Biochemist: The target is Immunity protein 51 of a polymorphic toxin system from Stackebrandtia: MTDTSQNKGFTHVKMVTGGHGSSIILSAGGPADAHLAGVFAEFGLEGSGYDWQSAVAGRLALDGTGVPDGVAFDSEAGMFCAYGSDTSGLLRIGAVVEGRLADAESLRAALTEVREKDLWAD

The starting binder is a nanobody: QVQLVEYGGGSVQAGGYLRLSCVASGSPISTYNNGWYRQAPGKERELVASIRRSGRTNYADSVKGRFTISRDNAKNTVYLQMNSLKPEDTAVYYCAAVDVTTNYKTYWGQGTQVTVSS

Modelled complex:
Amino acid sequence: MTDTSQNKGFTHVKMVTGGHGSSIILSAGGPADAHLAGVFAEFGLEGSGYDWQSAVAGRLALDGTGVPDGVAFDSEAGMFCAYGSDTSGLLRIGAVVEGRLADAESLRAALTEVREKDLWAD
Amino acid sequence: QVQLVEYGGGSVQAGGYLRLSCVASGSPISTYNNGWYRQAPGKERELVASIRRSGRTNYADSVKGRFTISRDNAKNTVYLQMNSLKPEDTAVYYCAAVDVTTNYKTYWGQGTQVTVSS
Repeated sequence: MTDTSQNKGFTHVKMVTGGHGSSIILSAGGPADAHLAGVFAEFGLEGSGYDWQSAVAGRLALDGTGVPDGVAFDSEAGMFCAYGSDTSGLLRIGAVVEGRLADAESLRAALTEVREKDLWAD
Repeated sequence: QVQLVEYGGGSVQAGGYLRLSCVASGSPISTYNNGWYRQAPGKERELVASIRRSGRTNYADSVKGRFTISRDNAKNTVYLQMNSLKPEDTAVYYCAAVDVTTNYKTYWGQGTQVTVSS
């Protein structure tokens, strides 16, 4: 099965579409998120893929949308991963990661919501 | 999906203790982040204590050293041991479970009243 990365207007986030659904992936701890390391550290976090998953959940909660029903997470220390059948929901998550969370204040707000609502990935 | 029912609320004198239980059904409690929240009249619901899937715990500053959250996966139950109770702990206490692996839905129990009199 061909694993084809697709750039849906993303610079750092990758979207992979296959016969069984799609995935949104970000490699954690690289050039794309180096400027945010301090924000993660404010919460005692290393900026892992798990931490990015927590941040996404917090941002979606603040935005009032929540995680789409057709989406699940498969993150690990080096990689944020969301996957599932809801392609439009996954594109929205990709946009959150690429745009909204690249801003330090937006990320801090998201992580504050995580702390208040117990949304930690790990 | 998961259903939560709180037990153990009641009235107690200041300095006393209570143990709340949150019994889950429909899904293993171990797959969720679990928490106890409370809401006093006219106030917003606030997180009191949480226990993650990993077992890591966290507490509100106002209850640190007095309250202990724990989980017994075999009984599918989350507990809140409340010691050295104060009148300001008076509230409805809610058990919550957050599905952090899928849709991040929060499931709530119906609440149990805790009243601490001077």

How does it sit, numbering each chain sequentially rather than by an antibody scheme?

Structural biologist: The structures are predictions and the outcomes are computed from their interfaces, so nothing here is measured. Binder residues Asn33, Tyr37 and Arg53 hydrogen-bond to the backbone of the target's tail, between Lys117 and Ala121, while Ser50 and Arg52 rest against target Asp118 and Trp120, respectively. In CDR3, Val100's backbone bonds to target Gln53, and Thr101 pairs backbones with target Phe73. Binder Tyr104 also bonds to Gln53 and nestles among target Ala57, Val67, Phe73 and Leu119.

Biochemist: What does the binder mutation Y104H do?

Structural biologist: It ranks lower than the start. No reliable pose emerges, so the new contacts are unknown. Histidine is smaller and more polar, and may cover tyrosine's hydrophobic patch poorly.

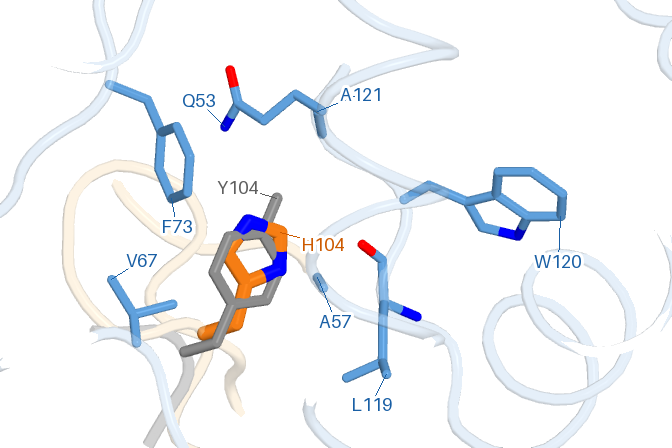
Y104H is shown with the old side chain gray, the new one orange and target residues blue, including Gln53, Ala57, Phe73 and Leu119. In every panel, a dashed line is a polar contact in that particular model; the discussion ignores those that don't recur across predictions.

Biochemist: And V100L, also in CDR3?

Structural biologist: Predicted affinity falls. Valine bonds to target Gln53 through its backbone, whereas the mutant cannot be placed with confidence. Leucine has the same backbone groups, so its length or branching may be the difficulty.

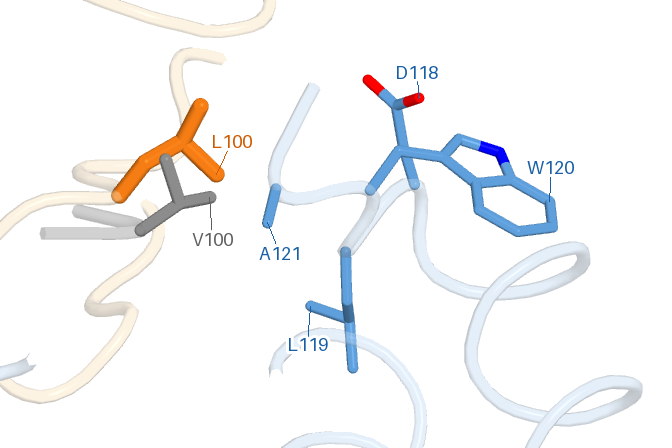
V100L is shown with target Asp118, Leu119, Trp120 and Ala121.

Biochemist: What about a larger ring, Y104W?

Structural biologist: That is expected to hurt, and the pose is uncertain. Tryptophan is bulkier and lacks tyrosine's hydroxyl for bonding to target Gln53. Together with histidine, it suggests that aromatic character alone is insufficient.

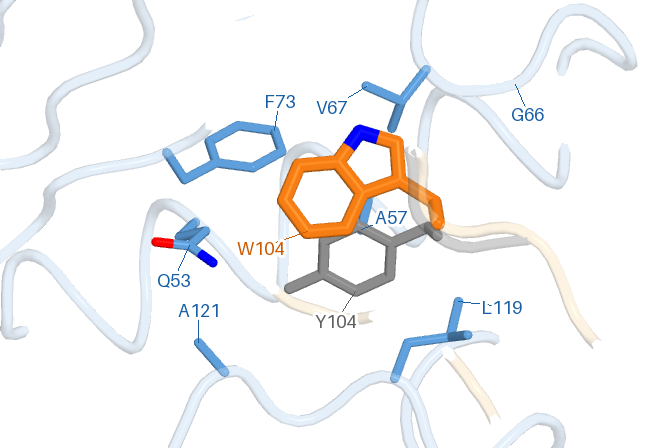
Y104W is laid onto the earlier design's pose, beside target Gln53, Ala57, Val67, Phe73 and Leu119.

Biochemist: How does N34Q in CDR1 fare?

Structural biologist: It ranks about level, so the start remains the working design. Either amide only grazes target Asp118, and the extra length apparently adds nothing.

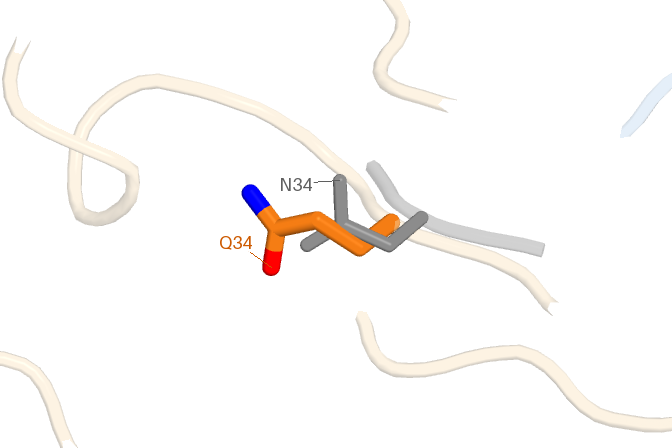
N34Q is shown with no target residue close enough to draw.

Biochemist: And N58S in CDR2?

Structural biologist: Predicted affinity rises, and this becomes the working design. Neither asparagine nor the smaller serine touches the target consistently. Elsewhere, binder Asn33 settles against target Asp118 as binder Ser50 loses that contact. The effect may be indirect, as the contacts don't clearly explain it.

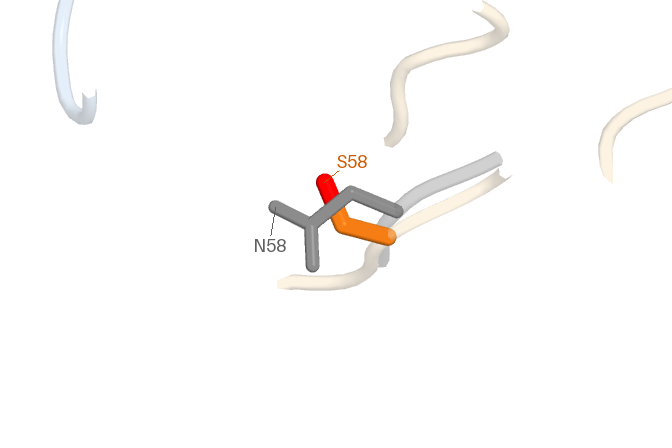
N58S appears without any target residue in drawing range.

Biochemist: What happens with R52S in the same loop?

Structural biologist: It is predicted to weaken binding. Arginine lies against target Trp120, while serine merely brushes target Asp122. Binder Asn33 and Val100 also lose their packing against target Asp118 and Leu119, respectively. Serine is probably too short to cover the indole ring.

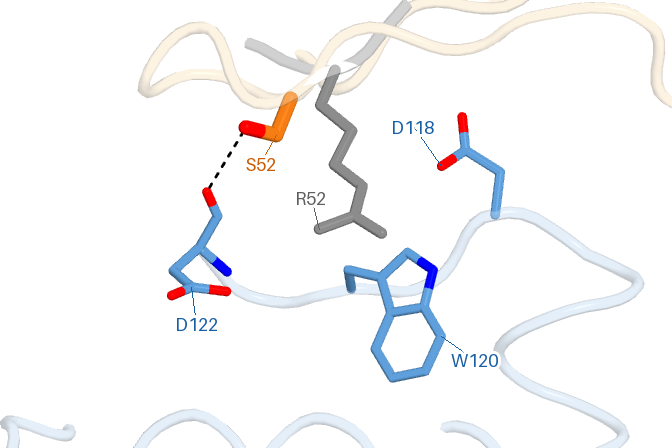
R52S is shown with target Asp118, Trp120 and Asp122.

Biochemist: And R52Q?

Structural biologist: Predicted affinity holds about steady, and arginine stays. Glutamine still leans on target Trp120, suggesting that a fairly long neutral side chain can serve in this design.

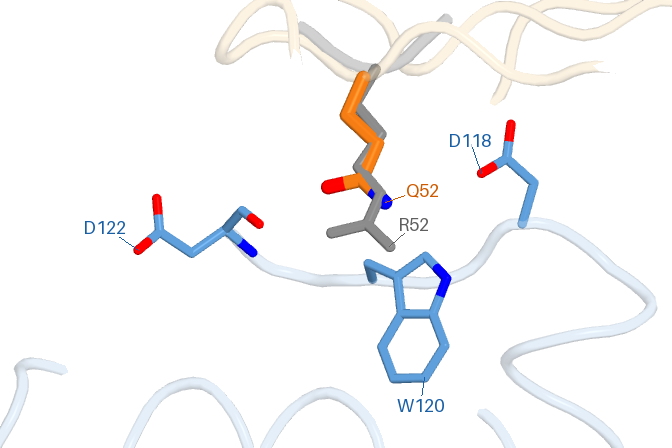
R52Q appears beside target Asp118, Trp120 and Asp122.

Biochemist: What about R52E?

Structural biologist: It ranks far lower, with no dependable pose to show whether contact with target Trp120 survives. Glutamate resembles glutamine in size, so repulsion from target Asp118 and Asp122 is a plausible cause.

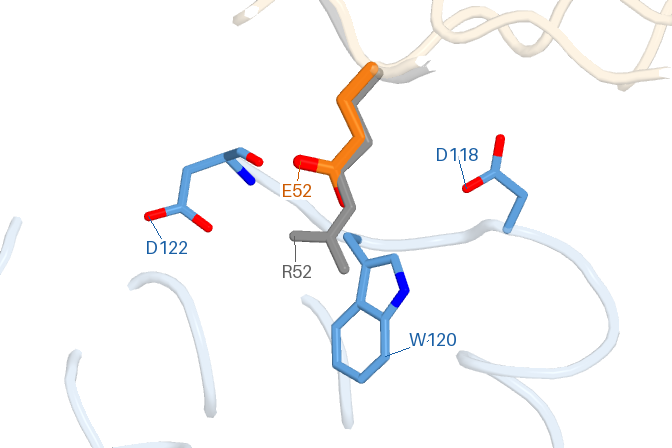
R52E is laid onto the earlier design's pose, with target Asp118, Trp120 and Asp122.

Biochemist: What does T101D do in CDR3?

Structural biologist: It is predicted to strengthen binding and joins N58S in the working design. Thr101 has no persistent contact in the N58S design. Aspartate hydrogen-bonds to Gln53 on a target helix and pairs backbones with Phe73 on a target strand. A carboxylate is a good acceptor for glutamine's amide, which may explain the gain.

The pose also shifts: binder Leu47 now meets target Asp118, binder Arg52 reaches target Asp122, and binder Val100 trades target Leu119 for Ala121. Binder Asn33 loses its packing and hydrogen bond with Asp118. The benefit may therefore involve the wider interface.

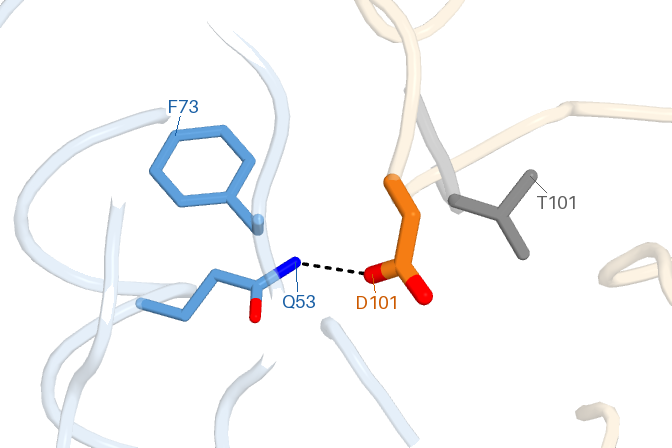
T101D is shown with target Gln53 and Phe73.

Biochemist: And next door, T102H?

Structural biologist: Predicted affinity increases, so this mutation is carried forward too. Threonine makes no lasting contact, while histidine just reaches the target's strand residues Ala72 and Tyr83. Its ring may cover a little more surface, though such light contact is an incomplete explanation.

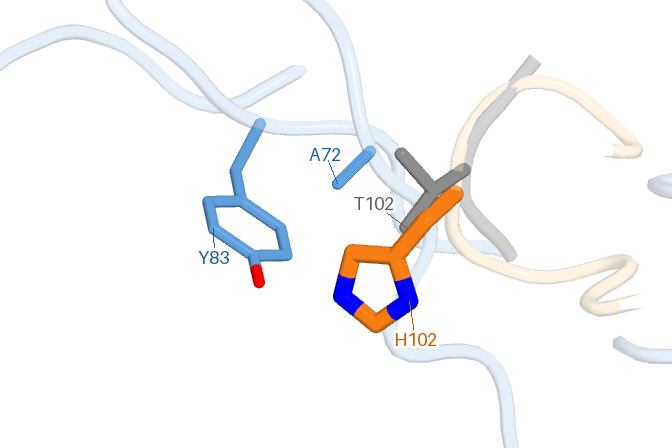
T102H appears beside target Ala72 and Tyr83.

Biochemist: How about K105Y, further along CDR3?

Structural biologist: The ranking is essentially unchanged, and lysine stays. Neither residue engages the target steadily, which may be why exchanging a charge for a ring matters little.

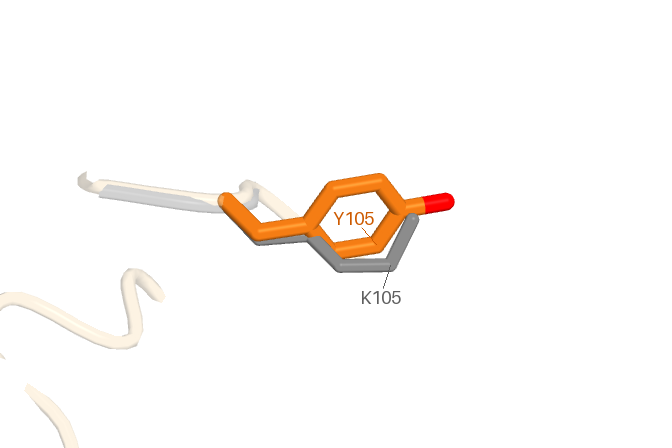
K105Y is shown with no target residue near enough to draw.

Biochemist: What does R52T do in this working design?

Structural biologist: It is expected to make little difference and is not kept. Threonine retains arginine's contact with target Asp122 but loses Trp120. Binder Arg56 gains a hydrogen bond to Asp122's backbone, which may compensate.

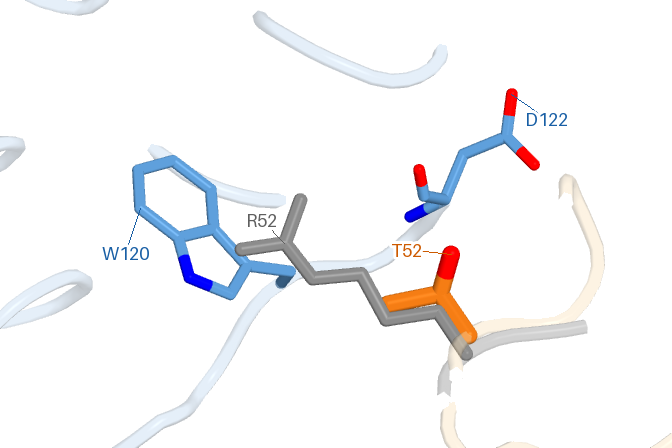
R52T is shown with target Trp120 and Asp122.

Biochemist: And N33W in CDR1?

Structural biologist: Predicted affinity falls sharply. Asparagine hydrogen-bonds to the backbone of target Trp120, whereas tryptophan presses against target Asp118 and bonds there instead. Those contacts seem a poor substitute for a compact amide holding the backbone.

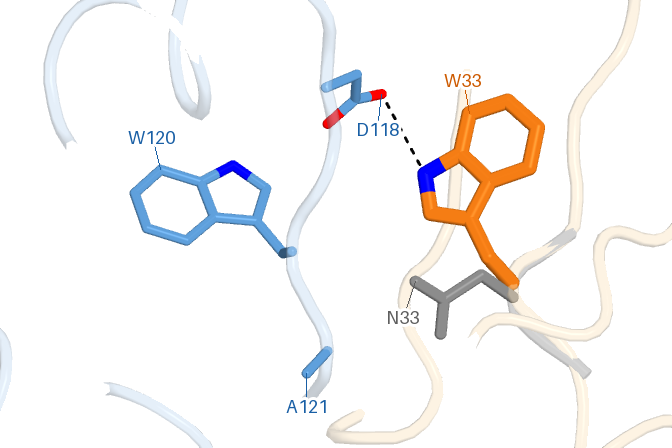
N33W appears with target Asp118, Trp120 and Ala121.

Biochemist: What about N33F?

Structural biologist: This mutant ranks far lower. Phenylalanine rests on target Asp118, but its ring cannot replace the hydrogen bond to Trp120. Target Asp122 gains a salt bridge with binder Arg52 and backbone bonds with binder Arg53 and Ser54, while binder Leu47 and Asp101 lose packing against target Asp118 and Phe73, respectively. The losses apparently dominate.

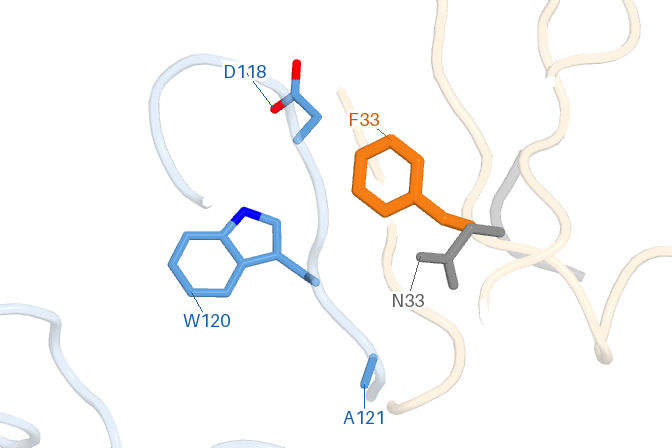
N33F is shown beside target Asp118, Trp120 and Ala121.

Biochemist: And N33D?

Structural biologist: It is predicted to weaken binding greatly. Aspartate only skims target Trp120 and Ala121, and the backbone bond is gone. Binder Val100 also loses its bond to target Gln53, although binder Arg52 gains a salt bridge with target Asp118. Aspartate matches asparagine's size but lacks its side-chain donor, so the mutants here together suggest a need for a precisely placed hydrogen-bond donor.

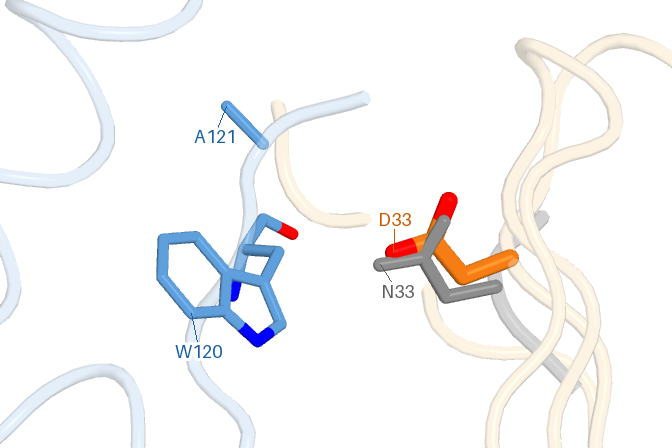
N33D appears with target Trp120 and Ala121.

Biochemist: How does R52Q fare with T101D and T102H present?

Structural biologist: Here predicted affinity decreases, so arginine stays. Glutamine preserves the contacts with target Trp120 and Asp122, but binder Val100 loses its backbone bond to target Gln53. The cost may be indirect, and a mutation tolerated in one design need not be tolerated in another.

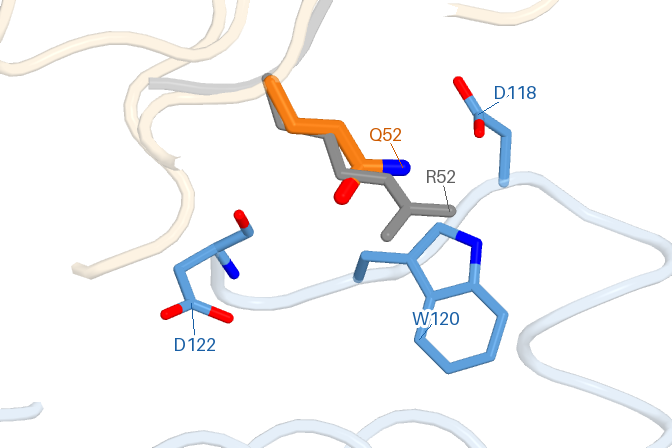
R52Q is shown with target Asp118, Trp120 and Asp122.

Biochemist: Which design ranks highest overall?

Structural biologist: The one carrying N58S, T101D and T102H, which ranks far higher than the start and has a confidently predicted interface: QVQLVEYGGGSVQAGGYLRLSCVASGSPISTYNNGWYRQAPGKERELVASIRRSGRTSYADSVKGRFTISRDNAKNTVYLQMNSLKPEDTAVYYCAAVDVDHNYKTYWGQGTQVTVSS

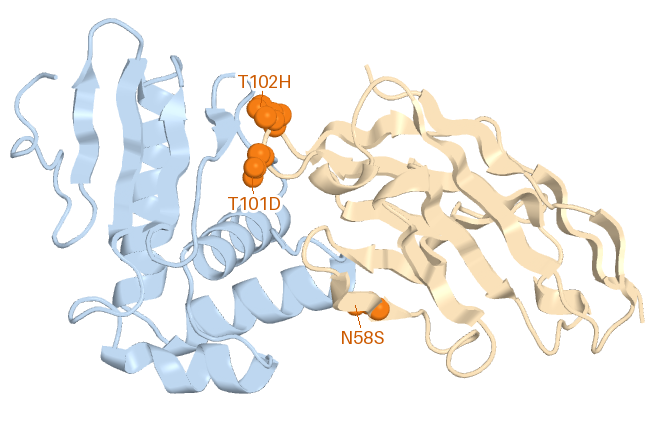
The whole final complex shows the target pale blue and the binder pale orange, with side chains that differ from the start as orange spheres.

Biochemist: So what does this target want from a binder?

Structural biologist: The predictions favor holding both its acidic tail and the surface around its Gln53 and Phe73. At the tail, they favor a small neutral amide at binder position 33, bonding to Trp120's backbone, and arginine at 52, lying against Trp120 and Asp122, though glutamine or threonine can serve in particular designs. Binder Leu47, Ser50, Arg53 and Ser54 add contacts along that tail.

In CDR3, they favor compact Val100, Asp101 bonding to target Gln53 and Phe73, histidine at 102, and Tyr104, which finally lies against target Ala57 and Leu119 and bonds to the latter's backbone. Binder Ser58 is favored for unclear reasons. They disfavor rings at 33, negative charge at 33 or 52, serine at 52, leucine at 100, and histidine or tryptophan at 104.